The target is a fibronectin type III-like domain-containing protein from Actinomycetes, and the sequence shown may be only one domain of it. The binder is a 63-residue helical minibinder. Everything said here about structure or binding comes from computer prediction; nothing has been measured at the bench.

Target sequence: MGYRWYTDPTANVNGYKPLYPFGFGLSYTTFRYSGLHVKNAKDGGLDVRFTVENTGKKDGADSPQVYIGASPDLAVPTYDANGIVTGGFQQSAQKLVQFDHIQLAAGQSKTETLHVDRQQVSAWDTIGQKWVIGSGDRTISLGASSEELVLSVTRKVR

Starting binder sequence: SRLMALYEALTPEERDVFMELARQPMRRAARRPGPPTPASIFQLDLELQSVAEVILRARRRAQ

Predicted starting complex, target first:
Amino acid sequence: MGYRWYTDPTANVNGYKPLYPFGFGLSYTTFRYSGLHVKNAKDGGLDVRFTVENTGKKDGADSPQVYIGASPDLAVPTYDANGIVTGGFQQSAQKLVQFDHIQLAAGQSKTETLHVDRQQVSAWDTIGQKWVIGSGDRTISLGASSEELVLSVTRKVR
Amino acid sequence: SRLMALYEALTPEERDVFMELARQPMRRAARRPGPPTPASIFQLDLELQSVAEVILRARRRAQ
Repeated sequence: MGYRWYTDPTANVNGYKPLYPFGFGLSYTTFRYSGLHVKNAKDGGLDVRFTVENTGKKDGADSPQVYIGASPDLAVPTYDANGIVTGGFQQSAQKLVQFDHIQLAAGQSKTETLHVDRQQVSAWDTIGQKWVIGSGDRTISLGASSEELVLSVTRKVR
Repeated sequence: SRLMALYEALTPEERDVFMELARQPMRRAARRPGPPTPASIFQLDLELQSVAEVILRARRRAQ
């Protein structure tokens, strides 16, 4: 079955378990994303707007996901011989920061706006011991999964 | 750990969603060439914490 490809290969010895609870991620229709727009929010985070369309002939649900990339101006972390962090900024190269679950009738569209908090876009300053936001361009990406990112925009967070 | 605390706060249904959303970060980490580095370990931990937090935010939004 197609959805078995989400199963951990090392777990297959103990029998098959679908990765999806209650049909999550299963769809018998198709979806299209459009209109990805990102604004700076007053709290220092981001407001992410996009439209989802059910382009198929059957009703279905979709779970669009929003990811953010690292701030490229922030130095990568450094470590001593024992693996203890000694400097730099800790952040993910690609981090899930929002998702939604949307039920759409065949041919229906819905426009979503999802708020990303300031801390969700922050990196950890290992010297200052605090969350900070860099000044570099951030990539904000939208898709059905981290392997199926279909839209992206670039935004400085302020 | 903070990740463990966040995971324990999820309902059984939400933990299934967590495992789905965590699958790609975990597979990407497993495919990384060479042994794990402190940076790569911290990066994965941060990504998984964000998955749990996003699920908890979605719960609050639905209330």

The site mixes characters. At its middle is a greasy patch built from the target's L96, V97 and F99, with F24 beside it. Around this lie polar loop residues, including Q91, S92 and Q94, an aromatic spot at Y79, and acidic residues D100, D117 and E147. The binder meets all this with its second and third helices. Each variant below is compared with the working design, the one carried forward at that point.

### Trial 1: positions 28 and 58

The edits are R to Q at position 28 and A to I at position 58. In the starting design, R28 on helix 2 hydrogen-bonds to the target's Q94, while A58 on helix 3 sits against F99. The variant ranks far lower, and the starting design remains the working design. The model finds no placement it trusts, so there are no new contacts to read, and the pair can't be separated. One possible factor is the loss of positive charge at 28.

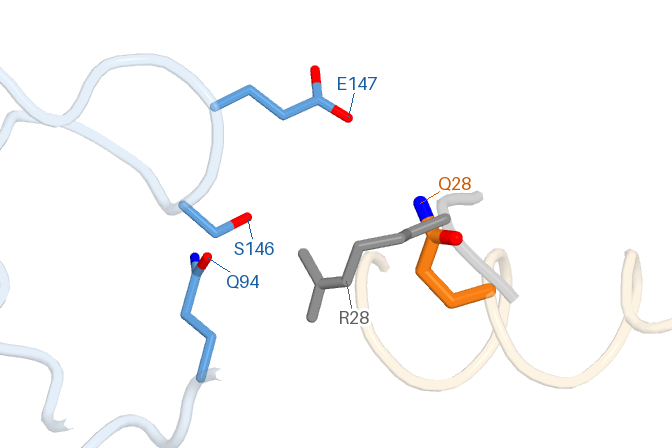
Close-up of R to Q at position 28, with the old side chain gray, the new one orange and target residues Q94, S146 and E147 blue. These views use one predicted model apiece and draw its polar contacts as dashes; only those that persist from model to model count as bonds in the text.

### Trial 2: position 54

This variant makes one edit, V to Y at position 54. V54, on helix 3, nestles against the target's L96, V97, Q98 and F99. The calculation strongly disfavors the change, and V54 stays. The predicted binding arrangement dissolves, perhaps because tyrosine is too bulky for a space that fits valine.

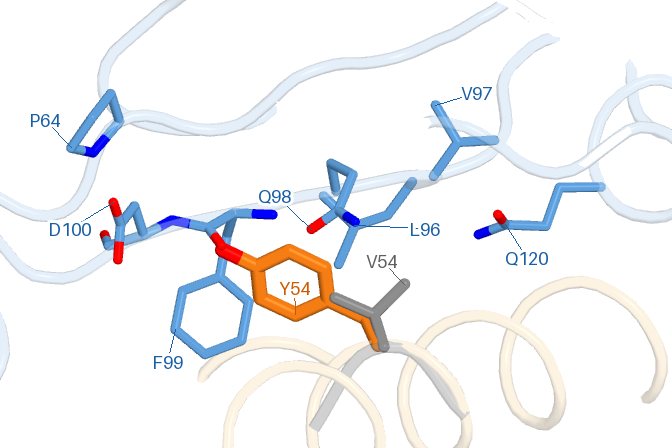
V to Y at position 54, laid onto the earlier design's pose, near target residues L96, V97, Q98 and F99.

### Trial 3: positions 47 and 61

Here E becomes R at position 47 and R becomes P at position 61, both on helix 3. E47 hydrogen-bonds to the target's S92. R61 forms a salt bridge with D100 and hydrogen bonds to Q98 and the backbone of F99. A large predicted loss follows, so neither edit is kept. No reliable pose remains. Proline can't supply the charge that R61 offers D100, though the edit at 47 may share the blame.

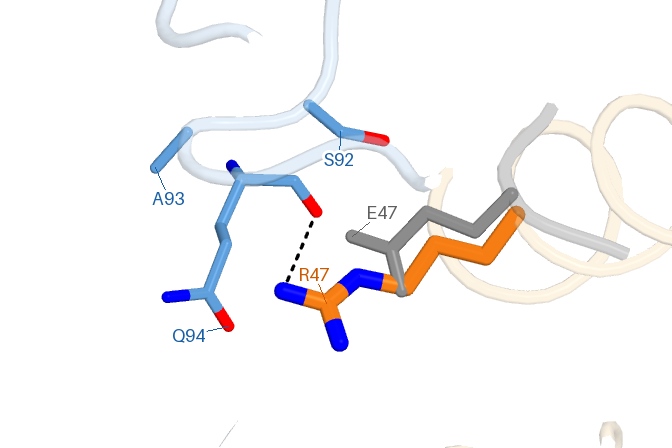
Close-up of E to R at position 47, with target residues S92, A93 and Q94.

### Trial 4: position 54

Position 54 is edited again, this time V to W, against the same L96, V97, Q98 and F99 surface. The variant ranks far lower, and the working design is unchanged. Again the model can't dock the binder with any confidence. Tryptophan is larger still than tyrosine, so crowding remains the likely reading.

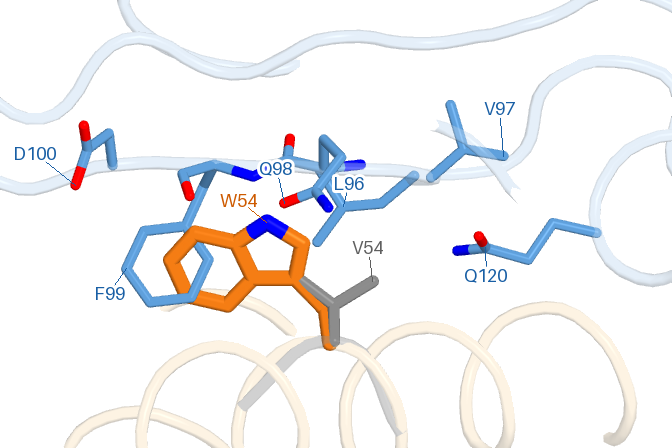
V to W at position 54, laid onto the earlier design's pose, near target residues L96, V97, Q98 and F99.

### Trial 5: positions 46 and 54

The edits are L to Q at position 46 and V to Y at position 54. L46 rests on the target's Q91 and W131; V54 has the neighbors already described. The result is strongly disfavored by the calculation, and both edits are dropped. The interface is again left unresolved. Since V to Y at 54 fails equally badly alone, this variant says little about Q46.

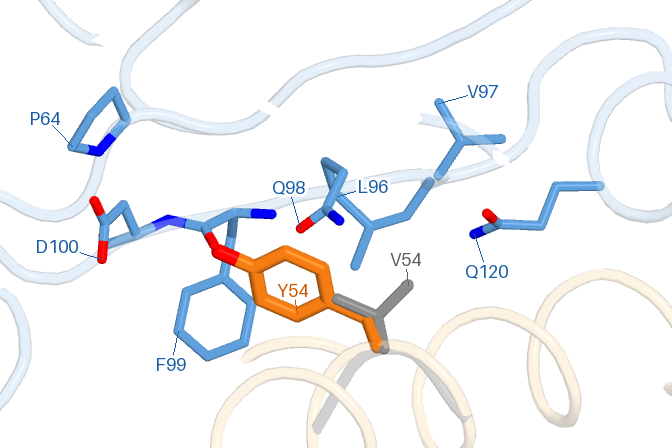
V to Y at position 54 in the variant that also carries L to Q at position 46, laid onto the earlier pose, near target residues L96, V97, Q98 and F99.

### Trial 6: positions 31 and 54

R becomes N at position 31, and V becomes Q at position 54. R31 only grazes the target's E147, whereas V54 is buried against the greasy patch. The variant ranks far lower and is set aside, with no dependable pose. Glutamine is polar, a plausible mismatch for L96, V97 and F99, but the edit at 31 was never tested alone.

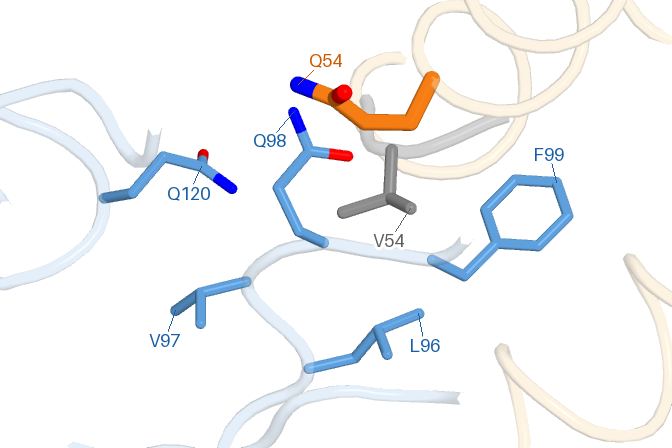
Close-up of V to Q at position 54, with target residues L96, V97, Q98 and F99.

### Trial 7: positions 13 and 38

The edits are E to D at position 13 and P to R at position 38. E13 makes only light contact with the target's P21, while P38 lies against Y79 and G83. This variant ranks lower, a plain loss, and the working design stands. The binder shifts; R38 hovers near G83 and I84 and no longer meets Y79. S50 gains a hydrogen bond to Q120, and R57 now rests on D117. Losing the nonpolar contact with Y79 may outweigh those gains.

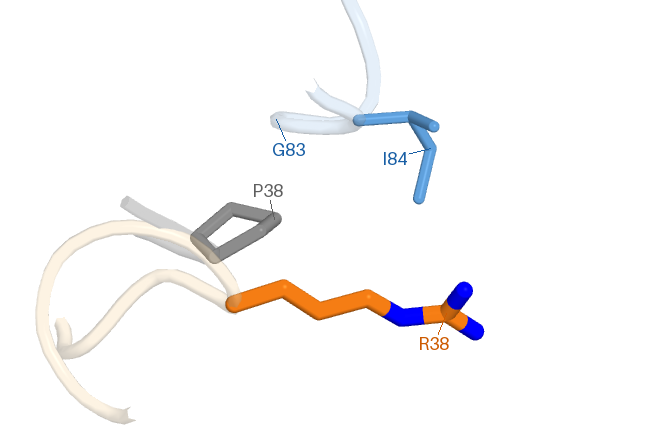
P to R at position 38, with the old binder laid onto the new pose, near target residues G83 and I84.

### Trial 8: position 23

A single edit takes R to K at position 23, where the arginine lies against the target's W5. The predicted loss is large, and R23 is retained. No credible pose survives. Both side chains are positive, so charge isn't the issue; arginine's flat, broad end group may simply suit an aromatic ring better. The contacts alone don't explain so steep a drop.

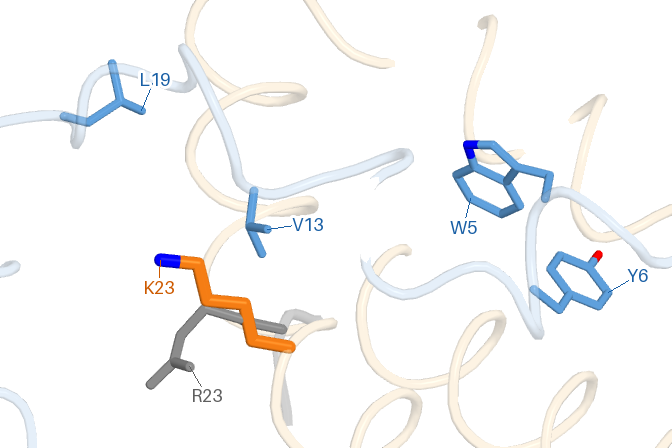
Close-up of R to K at position 23, with target residues W5, Y6, V13 and L19.

### Trial 9: positions 24 and 58

Q becomes G at position 24, and A becomes K at position 58. Q24 hydrogen-bonds to the target's E147; A58 touches F99. The variant ranks far higher and becomes the working design. K58 keeps F99 and adds hydrogen bonds to Q98 and the backbone of F99. As the pose shifts, R27 forms a salt bridge with E147 and V17 reaches F99, while R28 loses Q94, P38 loses Y79 and E47 loses its bond to S92. K58's new polar contacts may help, but the two edits can't be told apart.

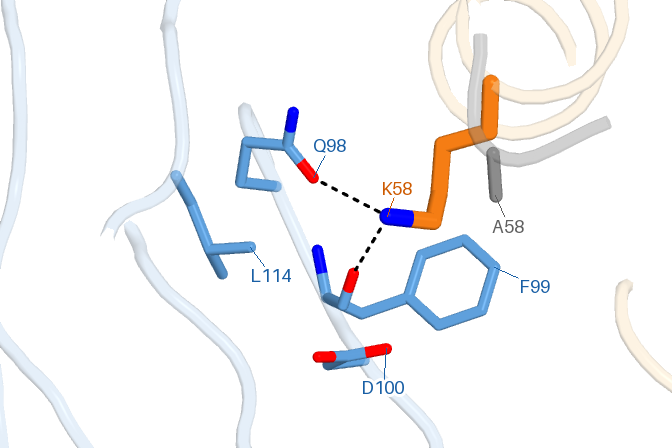
Close-up of A to K at position 58, with target residues Q98, F99, D100 and L114.

### Trial 10: positions 21 and 46

The edits are L to M at position 21 and L to A at position 46. L21 packs against the target's Q65, L96 and F99, while L46 now sits loosely by Q90, Q91 and S92. The calculation disfavors the variant strongly, and both leucines stay. M21 keeps Q65 and F99 but loses L96; A46 has only light contact with S92. P38 regains Y79, yet A39 and F42 lose it, and R27 no longer packs on E147. Reduced nonpolar bulk at 46 may contribute.

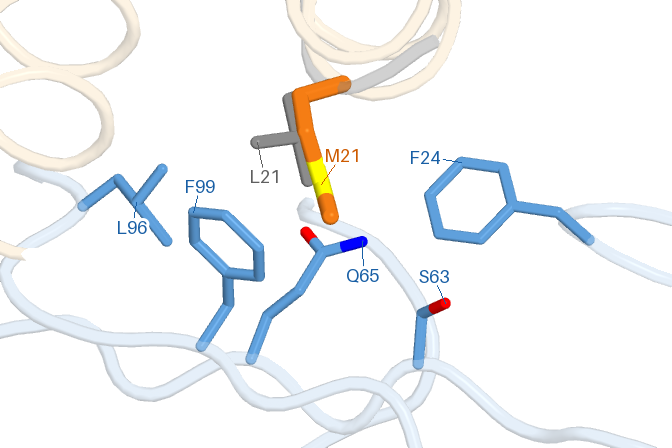
Close-up of L to M at position 21, with target residues F24, Q65, L96 and F99.

### Trial 11: positions 20 and 47

E becomes N at position 20, and E becomes R at position 47. E20 packs on the target's F24, and E47 lies loosely near S92 and Q94. The variant ranks lower, so the working design is kept. N20 still meets F24, and R47 hangs near S92, A93 and Q94 without a firm contact. E13 gains a hydrogen bond to the backbone of L19, but R28 loses one to S146 and R61 one to the backbone of H115. Those losses fit the result without showing which edit matters.

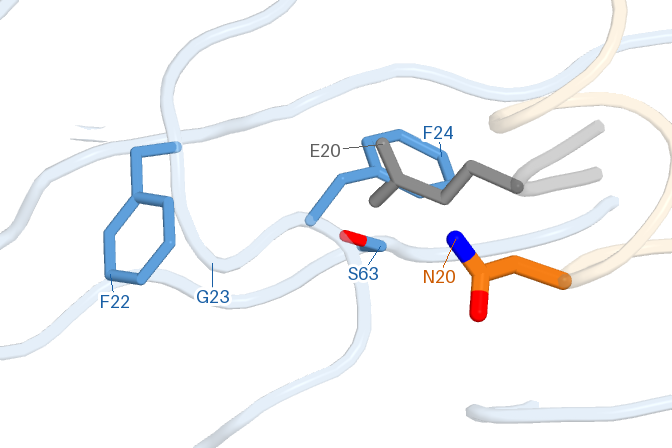
Close-up of E to N at position 20, with target residues F22, G23, F24 and S63.

### Trial 12: positions 25 and 48

The edits are P to R at position 25 and L to Y at position 48. P25 sits lightly by the target's S146, and L48 packs on Y6. A large predicted loss sends both back. The model offers no firm pose, so the contacts can't say which edit does the harm; both side chains grow, and crowding is one possibility.

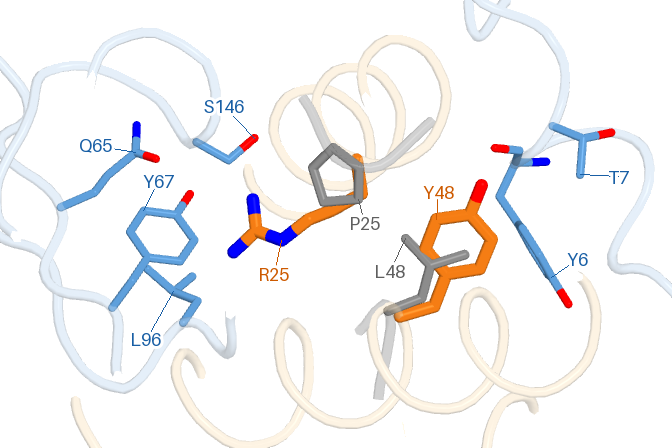
L to Y at position 48 and P to R at position 25, laid onto the earlier design's pose, with target residues Y6, Y67, L96 and S146.

### Trial 13: position 43

One edit, Q to E at position 43, changes a helix 3 residue that has only loose contact with the target's Q91, S92 and A93. The variant is favored by the calculation and becomes the working design. E43 hydrogen-bonds to S92 and to the backbone of A93. The pose shifts too, returning P38 to Y79 and E47 to S92. A negatively charged side chain is a strong hydrogen-bonding partner, which plausibly suits this polar loop.

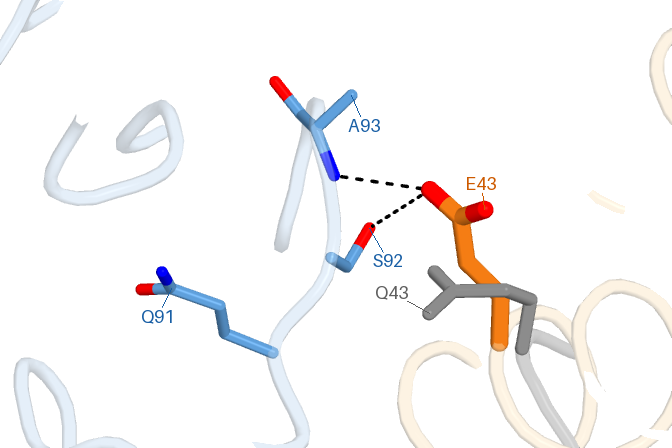
Close-up of Q to E at position 43, with target residues Q91, S92 and A93.

### Trial 14: positions 17 and 32

V becomes I at position 17, and R becomes Q at position 32. V17 packs on the target's Y20, F24 and F99; R32 has no steady partner there. The ranking hardly moves, and the working design is retained. I17 keeps only F99. F42 gains V85, while E47 loses S92 and S50 loses a hydrogen bond to the backbone of L96. Gains and losses may roughly cancel.

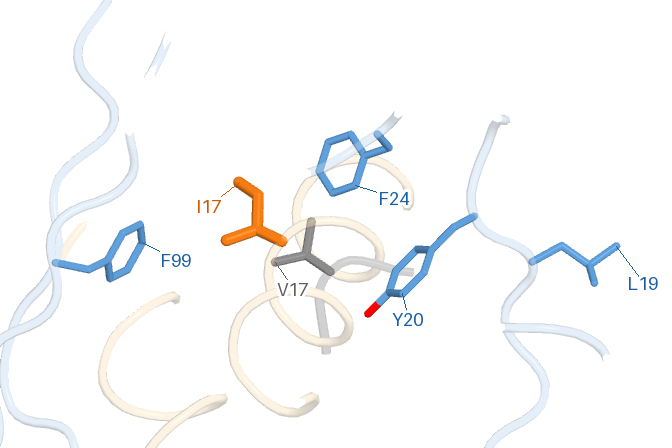
Close-up of V to I at position 17, with target residues L19, Y20, F24 and F99.

### Trial 15: positions 24 and 43

The edits are G to P at position 24 and E to M at position 43. G24 skirts the target's S146 and E147, and E43 holds S92 and the backbone of A93. The variant ranks far lower, leaving G24 and E43 in place. P24 now packs on E147, but M43 makes only loose contact with Y79, Q91 and S92. P38 also loses Y79, and S50 the backbone of L96. Methionine can't replace E43's charged hydrogen bonds, though proline's share is unknown.

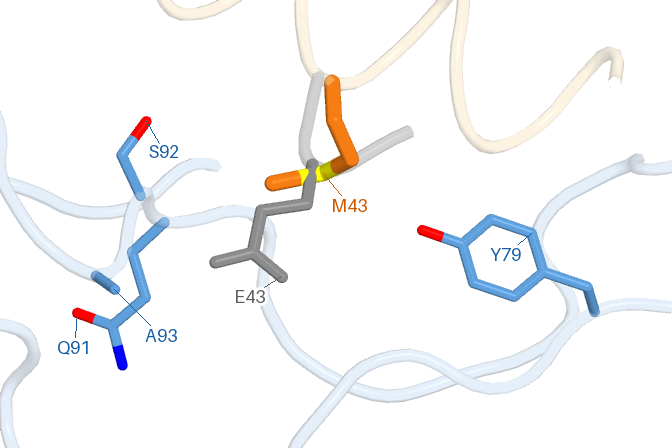
Close-up of E to M at position 43, with target residues Y79, Q91, S92 and A93.

### Trial 16: positions 17 and 47

V becomes I at position 17, and E becomes Q at position 47. V17 packs on the target's Y20, F24 and F99, while E47 hydrogen-bonds to S92. A predicted gain makes this the working design. I17 holds F24 and F99, and Q47 switches its hydrogen bond to the backbone of Q94. F42 adds V85, E43 packs on A93 and L46 on S92. Neutral glutamine may share this loop with E43 more easily than a second negative charge, but the edits arrive together.

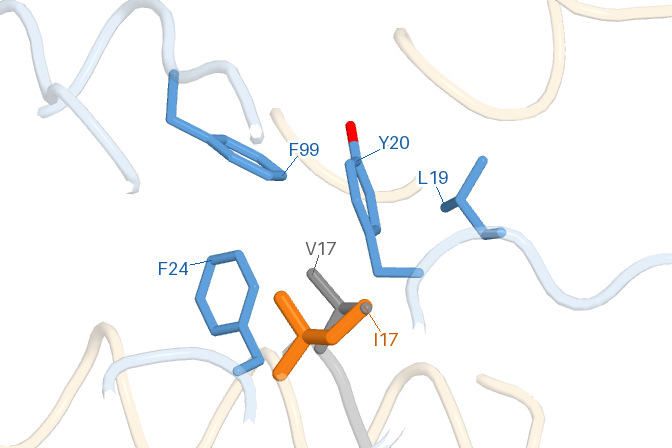
Close-up of V to I at position 17 in the variant that also carries E to Q at position 47, with target residues L19, Y20, F24 and F99.

### Trial 17: position 27

The only edit is R to K at position 27, where the arginine forms a salt bridge with the target's E147. The variant ranks about level, and R27 stays. K27 is merely near E147, with the firm contact gone. Keeping the positive charge close by may be enough here.

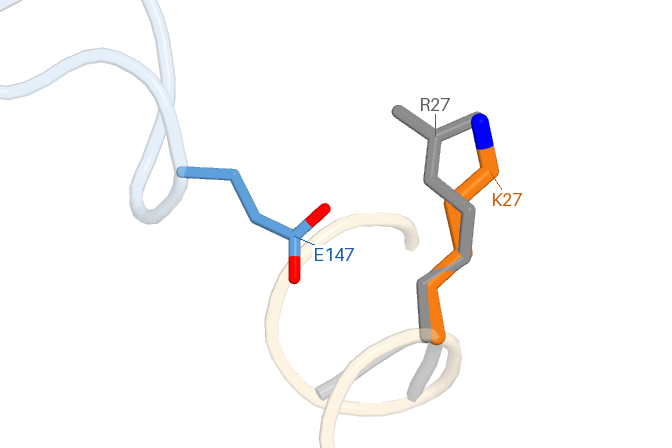
R to K at position 27, with the old binder laid onto the new pose, near target residue E147.

### Trial 18: position 58

K becomes I at position 58. K58 packs on the target's F99 and hydrogen-bonds to Q98 and the backbone of F99. The calculation sees no real difference, and K58 is kept. I58 still covers F99 but gives up the hydrogen bonds, and in the shifted pose L21 loses F24 and L96. Isoleucine's greasy contact with F99 may make up for the lost polar ones.

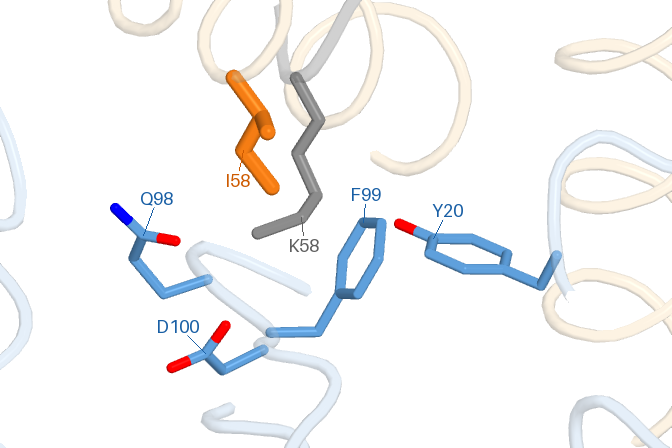
Close-up of K to I at position 58, with target residues Y20, Q98, F99 and D100.

### What this target wants from a binder

The overall best is the design from trial 16, which carries I17, G24, E43, Q47 and K58 and is predicted to rank far above the start.

Final binder sequence: SRLMALYEALTPEERDIFMELARGPMRRAARRPGPPTPASIFELDLQLQSVAEVILRKRRRAQ

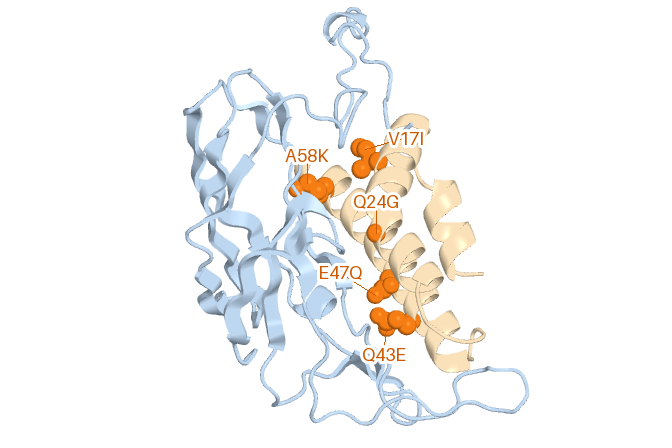
The whole final complex, with the target pale blue, the binder pale orange and the side chains that differ from the start shown as orange spheres.

The predictions favor a compact, nonpolar core against the target's L96 and F99, supplied by binder positions 17, 21, 54 and 55. Position 54 gives the clearest lesson: keep valine, since tyrosine and tryptophan each fail alone, and glutamine fails in company. At 17, valine and isoleucine both seem acceptable. Position 58 takes lysine or isoleucine in the later design, so covering F99 appears to matter more than how it is done.

Along the S92 loop, the predictions favor hydrogen-bonding side chains. Glutamate at 43 is supported by a single edit; glutamine at 47 looks promising but was tested only alongside I17. Arginine at 47 appears only in losing pairs. Near Y79, nonpolar P38, A39 and F42 do the work, and arginine at 38 is doubtful.

Positive charge suits the acidic edges: R27 and R31 face E147, while R57 and R61 face D117. Lysine is tolerated at 27 but not at 23, where arginine meets W5. The losses at 21, 25, 46, 48 and 61 all come from paired edits, so they advise caution more than they set rules.